Designing a minibinder for a retron Ec48 effector

The target is the retron Ec48 family effector membrane protein from Vibrio vulnificus.

Target sequence: YKLAISNSIVNNHISNFKLFCDFVDREIEKRKLINPDDVDFFTLYLIVFPKSKKGVFNDFSRYENLINEINGVIQSSNNSYISKKGKLSDIKGSFNYKYHQYEMKDVLDNAGFNISINHRNAFFEVEEQIMELIRVIGKAFVYEEHCEPIIKREYL

Starting binder sequence: MRRVKTTEEQFRALIERLKRENGYEKDLTDSQRALLLSQWRADGGIVSGALVRVIEFAYRIANE

Modelled complex:
Amino acid sequence: YKLAISNSIVNNHISNFKLFCDFVDREIEKRKLINPDDVDFFTLYLIVFPKSKKGVFNDFSRYENLINEINGVIQSSNNSYISKKGKLSDIKGSFNYKYHQYEMKDVLDNAGFNISINHRNAFFEVEEQIMELIRVIGKAFVYEEHCEPIIKREYL
Amino acid sequence: MRRVKTTEEQFRALIERLKRENGYEKDLTDSQRALLLSQWRADGGIVSGALVRVIEFAYRIANE
Repeated sequence: YKLAISNSIVNNHISNFKLFCDFVDREIEKRKLINPDDVDFFTLYLIVFPKSKKGVFNDFSRYENLINEINGVIQSSNNSYISKKGKLSDIKGSFNYKYHQYEMKDVLDNAGFNISINHRNAFFEVEEQIMELIRVIGKAFVYEEHCEPIIKREYL
Repeated sequence: MRRVKTTEEQFRALIERLKRENGYEKDLTDSQRALLLSQWRADGGIVSGALVRVIEFAYRIANE
């Protein structure tokens, strides 16, 4: 019966969202620099479980795309940082960290994280905690074969 | 968000308040209300940020 099946799927969708929010809230509480009011849990949930409304919990294509976008920004900034390393000036001072912040903010905004442009080190500390949060969400909910690592940030 | 212990009446009032405050036109189904009440009871009668988000999620589903 379509109505009975639809109600069960909707209730599972809601129940799984509760489980997700409980987990993510606990992880946020461990971290000083992430305010739960700056996280759109609905957007983030649908990154991990895009077909939850249809009762499907094994499609991780949006989570994989998020990781690919993050790694793209990291790789671009790593390349820029490395190419300036041989210059006379301090390498940290020659890297365009403001451009990096705008690129990363755009990616993370689309994943439900509202982060601010900031002083270099202040941004990198928030970035680290958000990357670790994304990583632990992946370890908790995403099948290992779809859980690609976030690459090392060399531009710090 | 702080965790707040509530009565069942207070929790039901919260569900209705969130509908009004967010301008949702359609009400929750009886099945969705029962699910939200069971979640509230499972949490020991405590309303957390997670439970508030779940109420809003249920309304988003009802109004799609």

All structures and outcomes here are computed by a prediction model, not measured, and real binding may differ.

What does Glu64→Leu do to the binder's last residue, which rests against target Lys53 and forms a salt bridge with it?

Prediction: The variant ranks worse than the starting design and is dropped. Leucine finds no lasting contact with the target, and losing the charge pair is the likely cost.

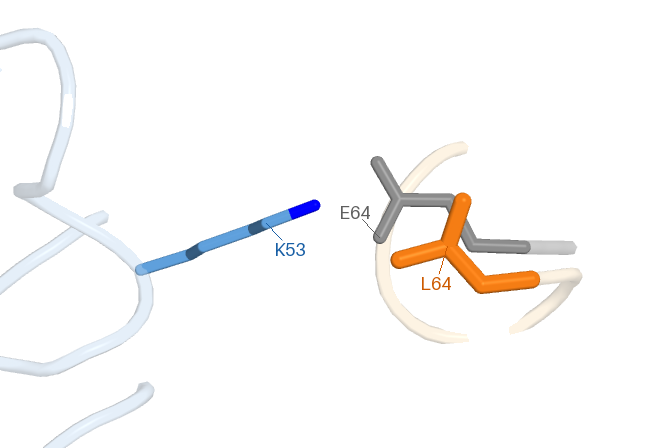
Glu64→Leu beside target Lys53, with the old side chain in gray, the new one in orange and target residues in blue. Here and below, any dashes link polar atoms that lie close in one sampled model; the description keeps to bonds found in a majority of the models.

Binder Arg60, in helix 3, lies against target Phe42. What happens with Arg60→Leu?

Prediction: Computed binding goes down, so arginine stays. Leucine still touches Phe42, and the contacts do not explain the loss.

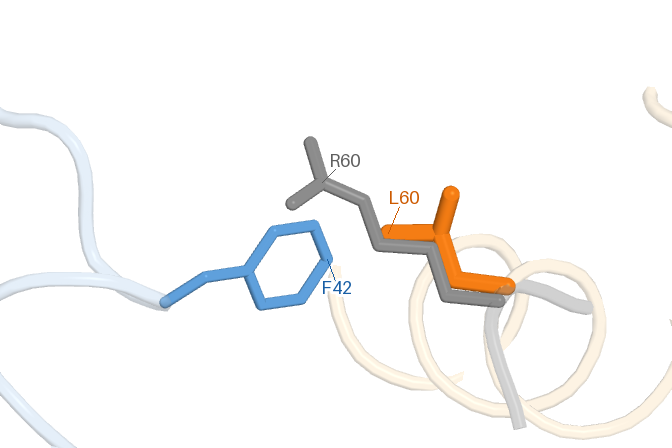
Arg60→Leu beside target Phe42.

How does Leu51→Met fare, at a helix 3 position that leans on target Lys18?

Prediction: The ranking is about the same, and leucine is kept. Methionine meets Lys18 too, suggesting that either nonpolar side chain can cover the lysine's hydrocarbon stem.

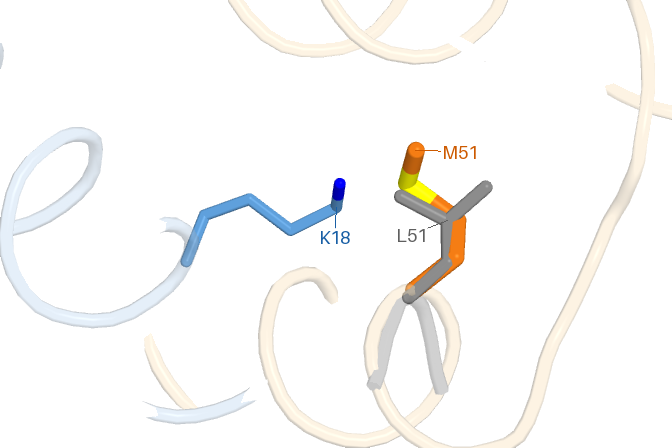
Leu51→Met beside target Lys18.

Binder Ala58, also in helix 3, only grazes target Ile14. What comes of Ala58→Leu?

Prediction: The variant is expected to be a far weaker binder and is discarded. The model can no longer place it on the target with confidence, probably because there is too little room here for leucine.

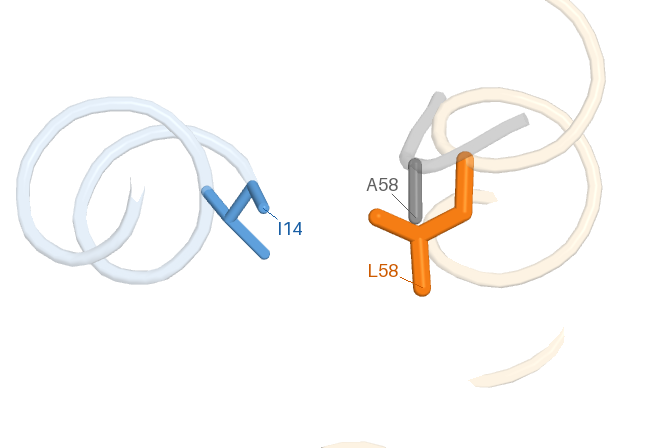
Ala58→Leu beside target Ile14.

What about Arg53→Leu, where the binder's arginine lies against target Phe17 and Phe41 and pairs with target Asp25?

Prediction: Computed binding holds about level, and arginine is retained. Leucine loses the salt bridge but keeps both phenylalanines and adds Phe42, while binder Ala50 slips off target Lys18. The extra nonpolar contact may offset these losses.

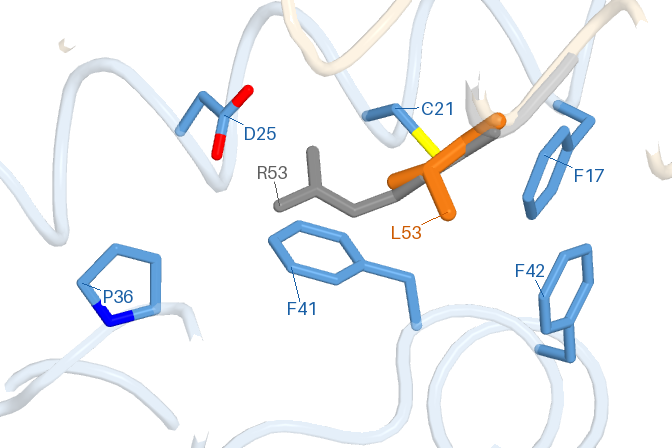
Arg53→Leu with target Phe17, Asp25, Phe41 and Phe42.

In helix 2, binder Gln32 sits against target Ile14. What is the effect of Gln32→Leu?

Prediction: The predicted effect is neutral, so the change is not adopted. Leucine only brushes target Val10 and Ile14. Binder Ser31 loses its hydrogen bond to target Asn11, while binder Gln39 gains one to target Ser15 and binder Ala50 reaches target Asp22. These shifts may cancel out.

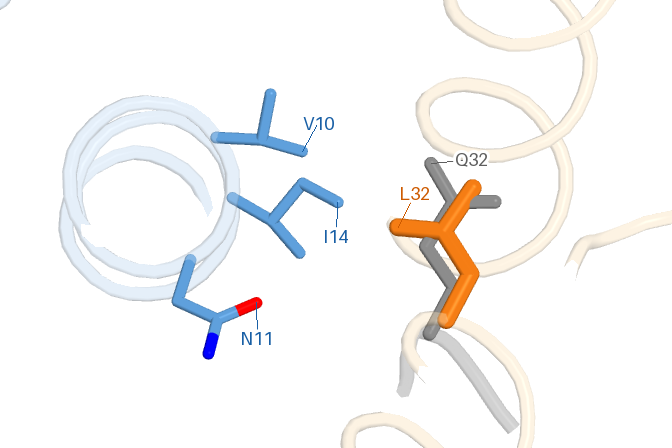
Gln32→Leu with target Val10, Asn11 and Ile14.

Binder Asp43, in helix 2, forms a salt bridge with target Lys18 but lies near the like-charged target Asp22. How does Asp43→Trp turn out?

Prediction: It ranks far worse and is set aside. No reliable bound arrangement emerges. Removing the charge pair and putting a bulky ring in a charged patch probably outweigh any relief from repulsion.

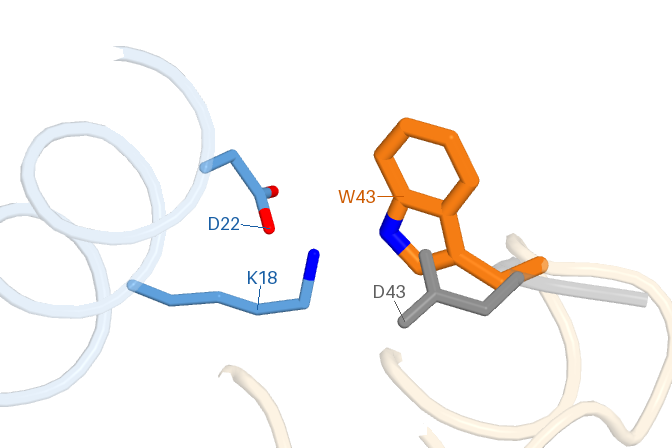
Asp43→Trp with target Lys18 and Asp22.

What if Arg53→Lys and Glu64→Gly are made together? The arginine contacts target Phe17, Phe41 and Asp25, and the glutamate pairs with target Lys53.

Prediction: This variant is inferior by the score, and neither change is kept. The new lysine holds only Phe41, glycine makes no stable contact, and binder Ala50 leaves target Lys18. Both salt bridges are gone, but the cost cannot be assigned to either change alone.

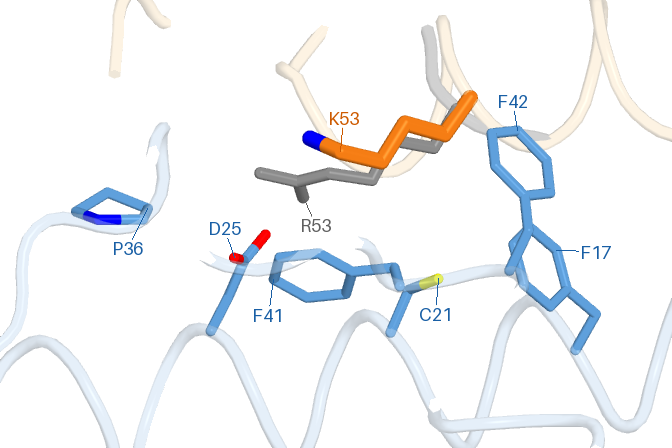
Arg53→Lys with target Phe17, Asp25 and Phe41.

How do Arg3→Ala and Leu35→Met fare as a pair? Binder Arg3 is in a loop with no regular target contact, while Leu35 in helix 2 rests on target Asn11 and Ile14.

Prediction: Computed binding falls steeply, and the starting design remains the working design. Ala3 stays clear of the target, and Met35 keeps Ile14 but loses Asn11. A poorer fit at position 35 is plausible, though an indirect effect of losing Arg3 cannot be excluded.

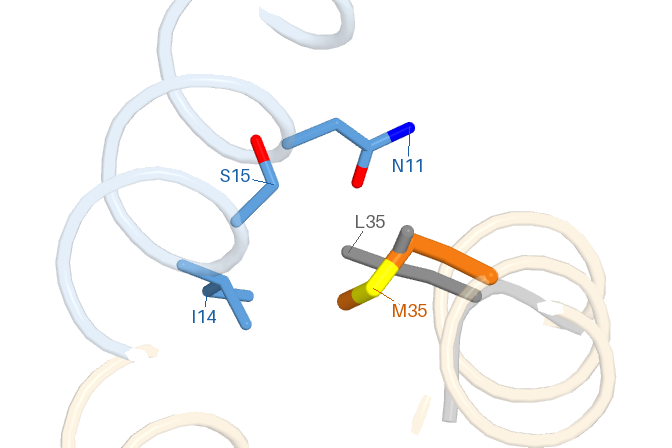
Leu35→Met with target Asn11, Ile14 and Ser15.

Binder Gln39 in helix 2 touches target Lys18, and Phe57 in helix 3 lies among target His13, Ile14, Phe17, Phe42 and Tyr45. What follows from Gln39→Leu with Phe57→Leu?

Prediction: The variant ranks better and becomes the working design. Leu39 stays on Lys18, and Leu57 keeps all of the ring's neighbors except Tyr45. Leucine may suit the lysine's stem better than glutamine does, but this variant alone cannot separate the two changes.

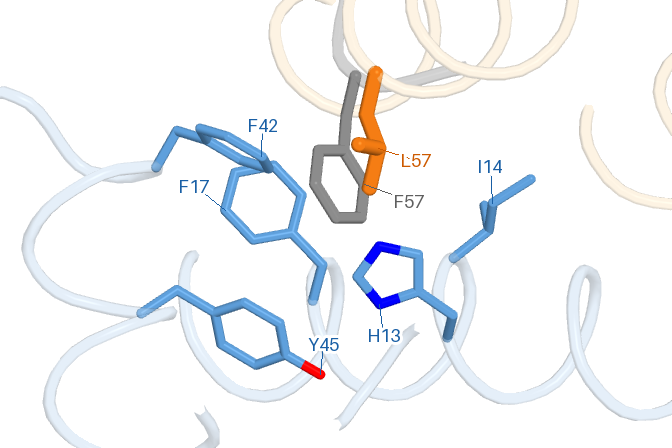
Phe57→Leu with target His13, Ile14, Phe17, Phe42 and Tyr45.

What does the reversal Leu57→Phe do, with the leucine now touching target His13, Ile14, Phe17 and Phe42?

Prediction: The ranking hardly moves, and Leu57 stays. Phenylalanine regains Tyr45, while binder Ala50 loses target Lys18 and binder Ile61 loses target Val10. This largely nonpolar patch seems to accept either side chain, which points to Gln39→Leu as the main source of the previous gain.

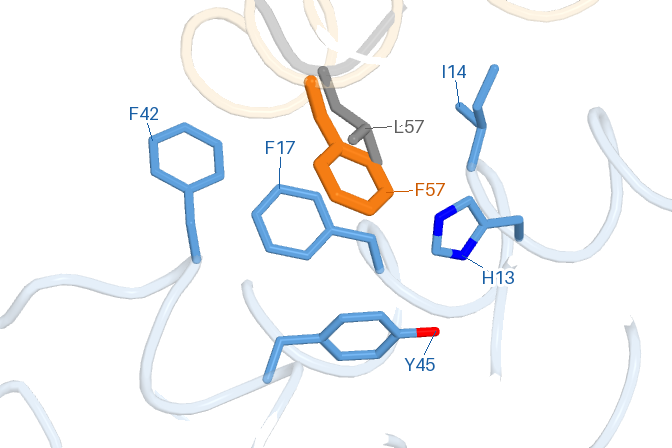
Leu57→Phe with target His13, Ile14, Phe17, Phe42 and Tyr45.

Binder Ala50, in helix 3, nestles against target Lys18 and Cys21. How does Ala50→Tyr compare with the working design?

Prediction: The predicted effect is strongly negative, so alanine is kept. The model finds no dependable way to seat the binder. The helix probably runs too close to the target here to admit an aromatic ring.

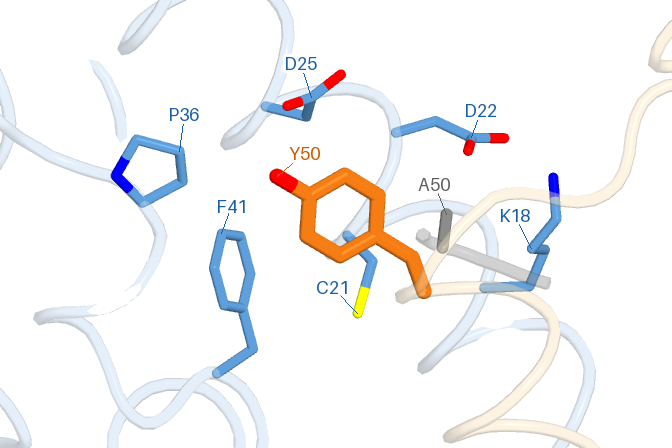
Ala50→Tyr with target Lys18, Cys21, Asp22 and Asp25.

What results from Leu35→Met together with Arg53→Phe? The leucine meets target Asn11 and Ile14, and the arginine meets target Phe17, Phe41 and Asp25.

Prediction: A much weaker binder is expected, and both changes are dropped. Met35 keeps only Asn11, while Phe53 touches both target phenylalanines without the salt bridge. Leucine at position 53 lost that bridge at no clear cost, so suspicion falls on the ring's bulk or on Met35, shared with the other poorly ranked pair. Neither change was tested alone.

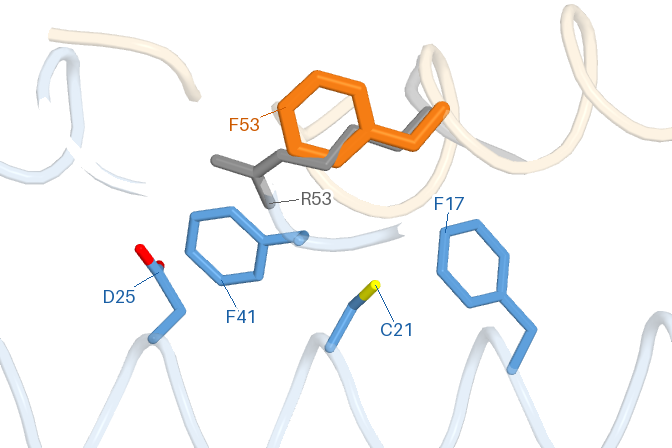
Arg53→Phe with target Phe17, Cys21, Asp25 and Phe41.

What happens when Glu64→Asp shortens the side chain that pairs with target Lys53?

Prediction: Computed binding is essentially unchanged, and glutamate remains. Aspartate forms the same salt bridge, so charge appears to matter more than length at this end of the binder.

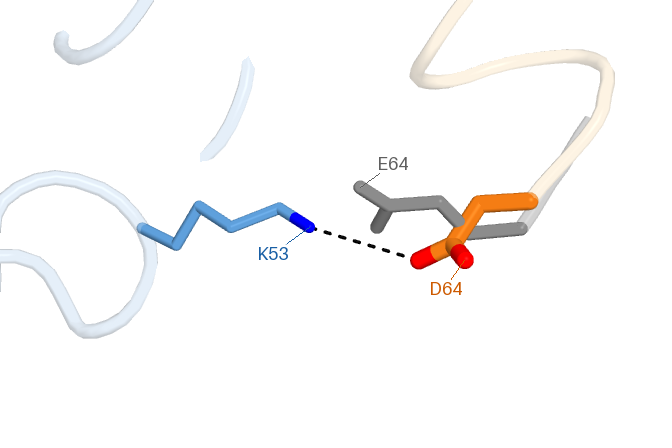
Glu64→Asp beside target Lys53.

In the working design, binder Gln32 only skims target Val10 and Ile14. What does Gln32→Met bring?

Prediction: The variant is superior by the score and is carried forward. Methionine touches the same two residues just as lightly, so the contacts do not account for the gain. Nonpolar character alone seems insufficient, since leucine made no difference earlier.

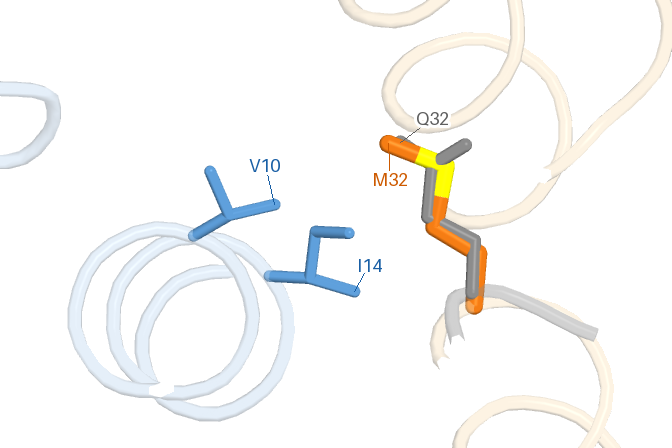
Gln32→Met with target Val10 and Ile14.

And Met32→Arg, replacing that light contact with target Val10 and Ile14?

Prediction: The two designs rank about equally, so methionine stays. Arginine lies against Val10 and forms hydrogen bonds to target Asn7 and Asn11. A long, flexible side chain may be what suits this spot, whether its tip is charged or nonpolar.

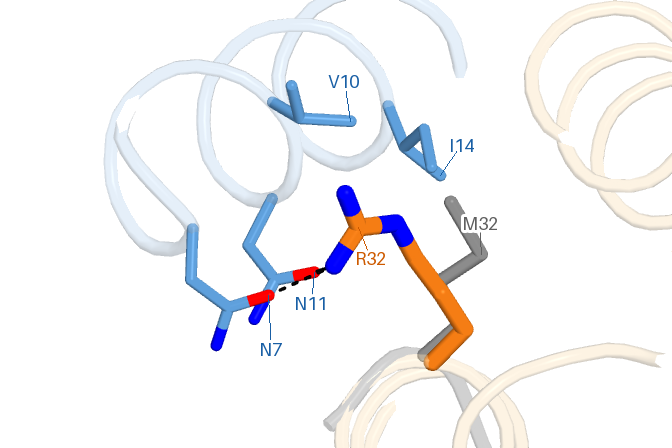
Met32→Arg with target Asn7, Val10, Asn11 and Ile14.

Binder Val54, in helix 3, presses on target Phe17 and Lys18. What is the result of Val54→Ala?

Prediction: Computed binding goes up, and this becomes the working design. Alanine keeps only Lys18, but helix 2 gains contacts: Ser31 with target Asn7, Met32 with target Ile14 and Leu39 with target Ser15. The smaller side chain may let the binder settle closer, and alanine also favors a helix more than valine does.

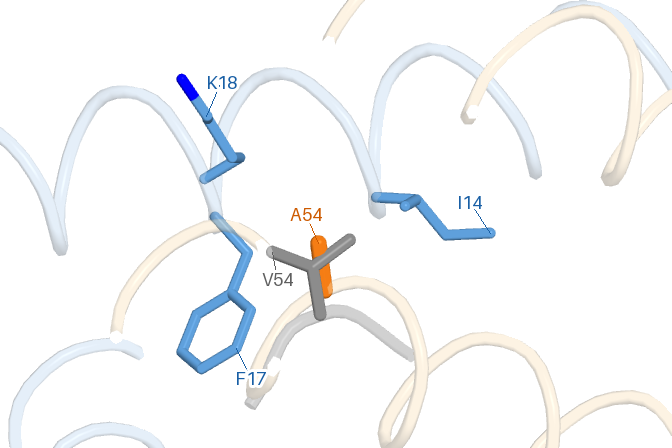
Val54→Ala with target Ile14, Phe17 and Lys18.

With Ala54 in place, binder Glu64 still pairs with target Lys53. How does Glu64→Asp fare in this setting?

Prediction: There is no appreciable difference in rank, and glutamate is retained. The salt bridge survives, again suggesting that either acid serves.

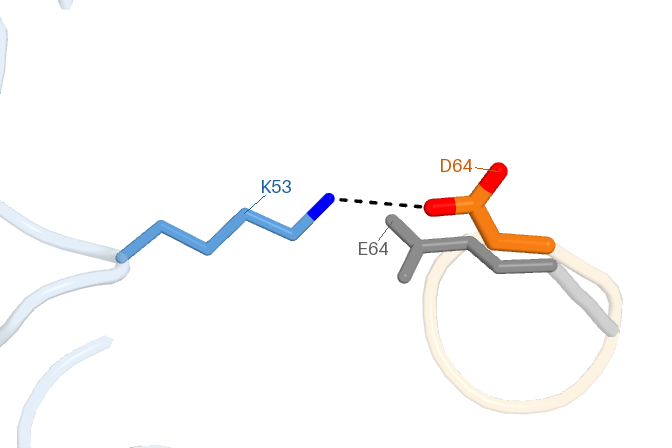
Glu64→Asp beside target Lys53, in the design carrying Ala54.

The best design overall carries Gln32→Met, Gln39→Leu, Val54→Ala and Phe57→Leu. It ranks far better than the starting design, and its interface is predicted with confidence.

Final binder sequence: MRRVKTTEEQFRALIERLKRENGYEKDLTDSMRALLLSLWRADGGIVSGALVRAIELAYRIANE

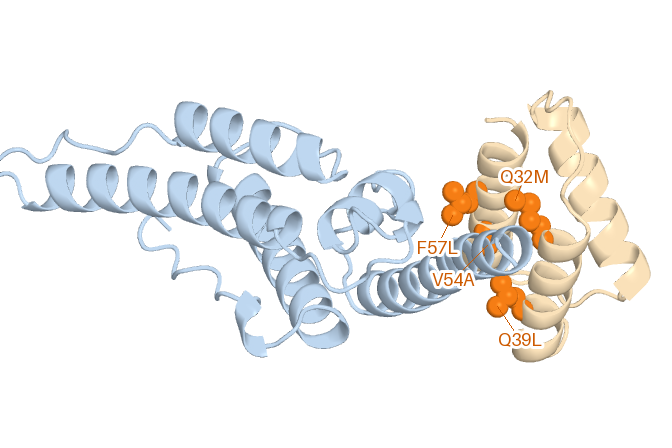
The final complex, with the target in pale blue, the binder in pale orange and the side chains that differ from the start as orange spheres.

What does this target want from a binder? The predictions favor two helices laid against the target stretch from Asn7 to Asp25, with further contact at target Phe41 and Phe42. In binder helix 2, Ser31 makes a hydrogen bond to target Asn11, methionine or arginine suits position 32, and leucines at 35 and 39 cover target Asn11, Ile14, Ser15 and Lys18. In binder helix 3, leucine or phenylalanine at 57 fills the patch around target Ile14 and Phe17, Ile61 meets target Val10 and Ile14, and position 51 takes leucine or methionine.

The predictions also favor alanine at binder positions 50, 54 and 58, where the fit appears tight. Among charged residues they favor Asp43 opposite target Lys18, an acid at 64 opposite target Lys53, and arginine over leucine at 60, while position 53 accepts arginine or leucine. They argue against bulky side chains at 43, 50 and 58, against removing the acid at 64 and, less certainly, against methionine at 35.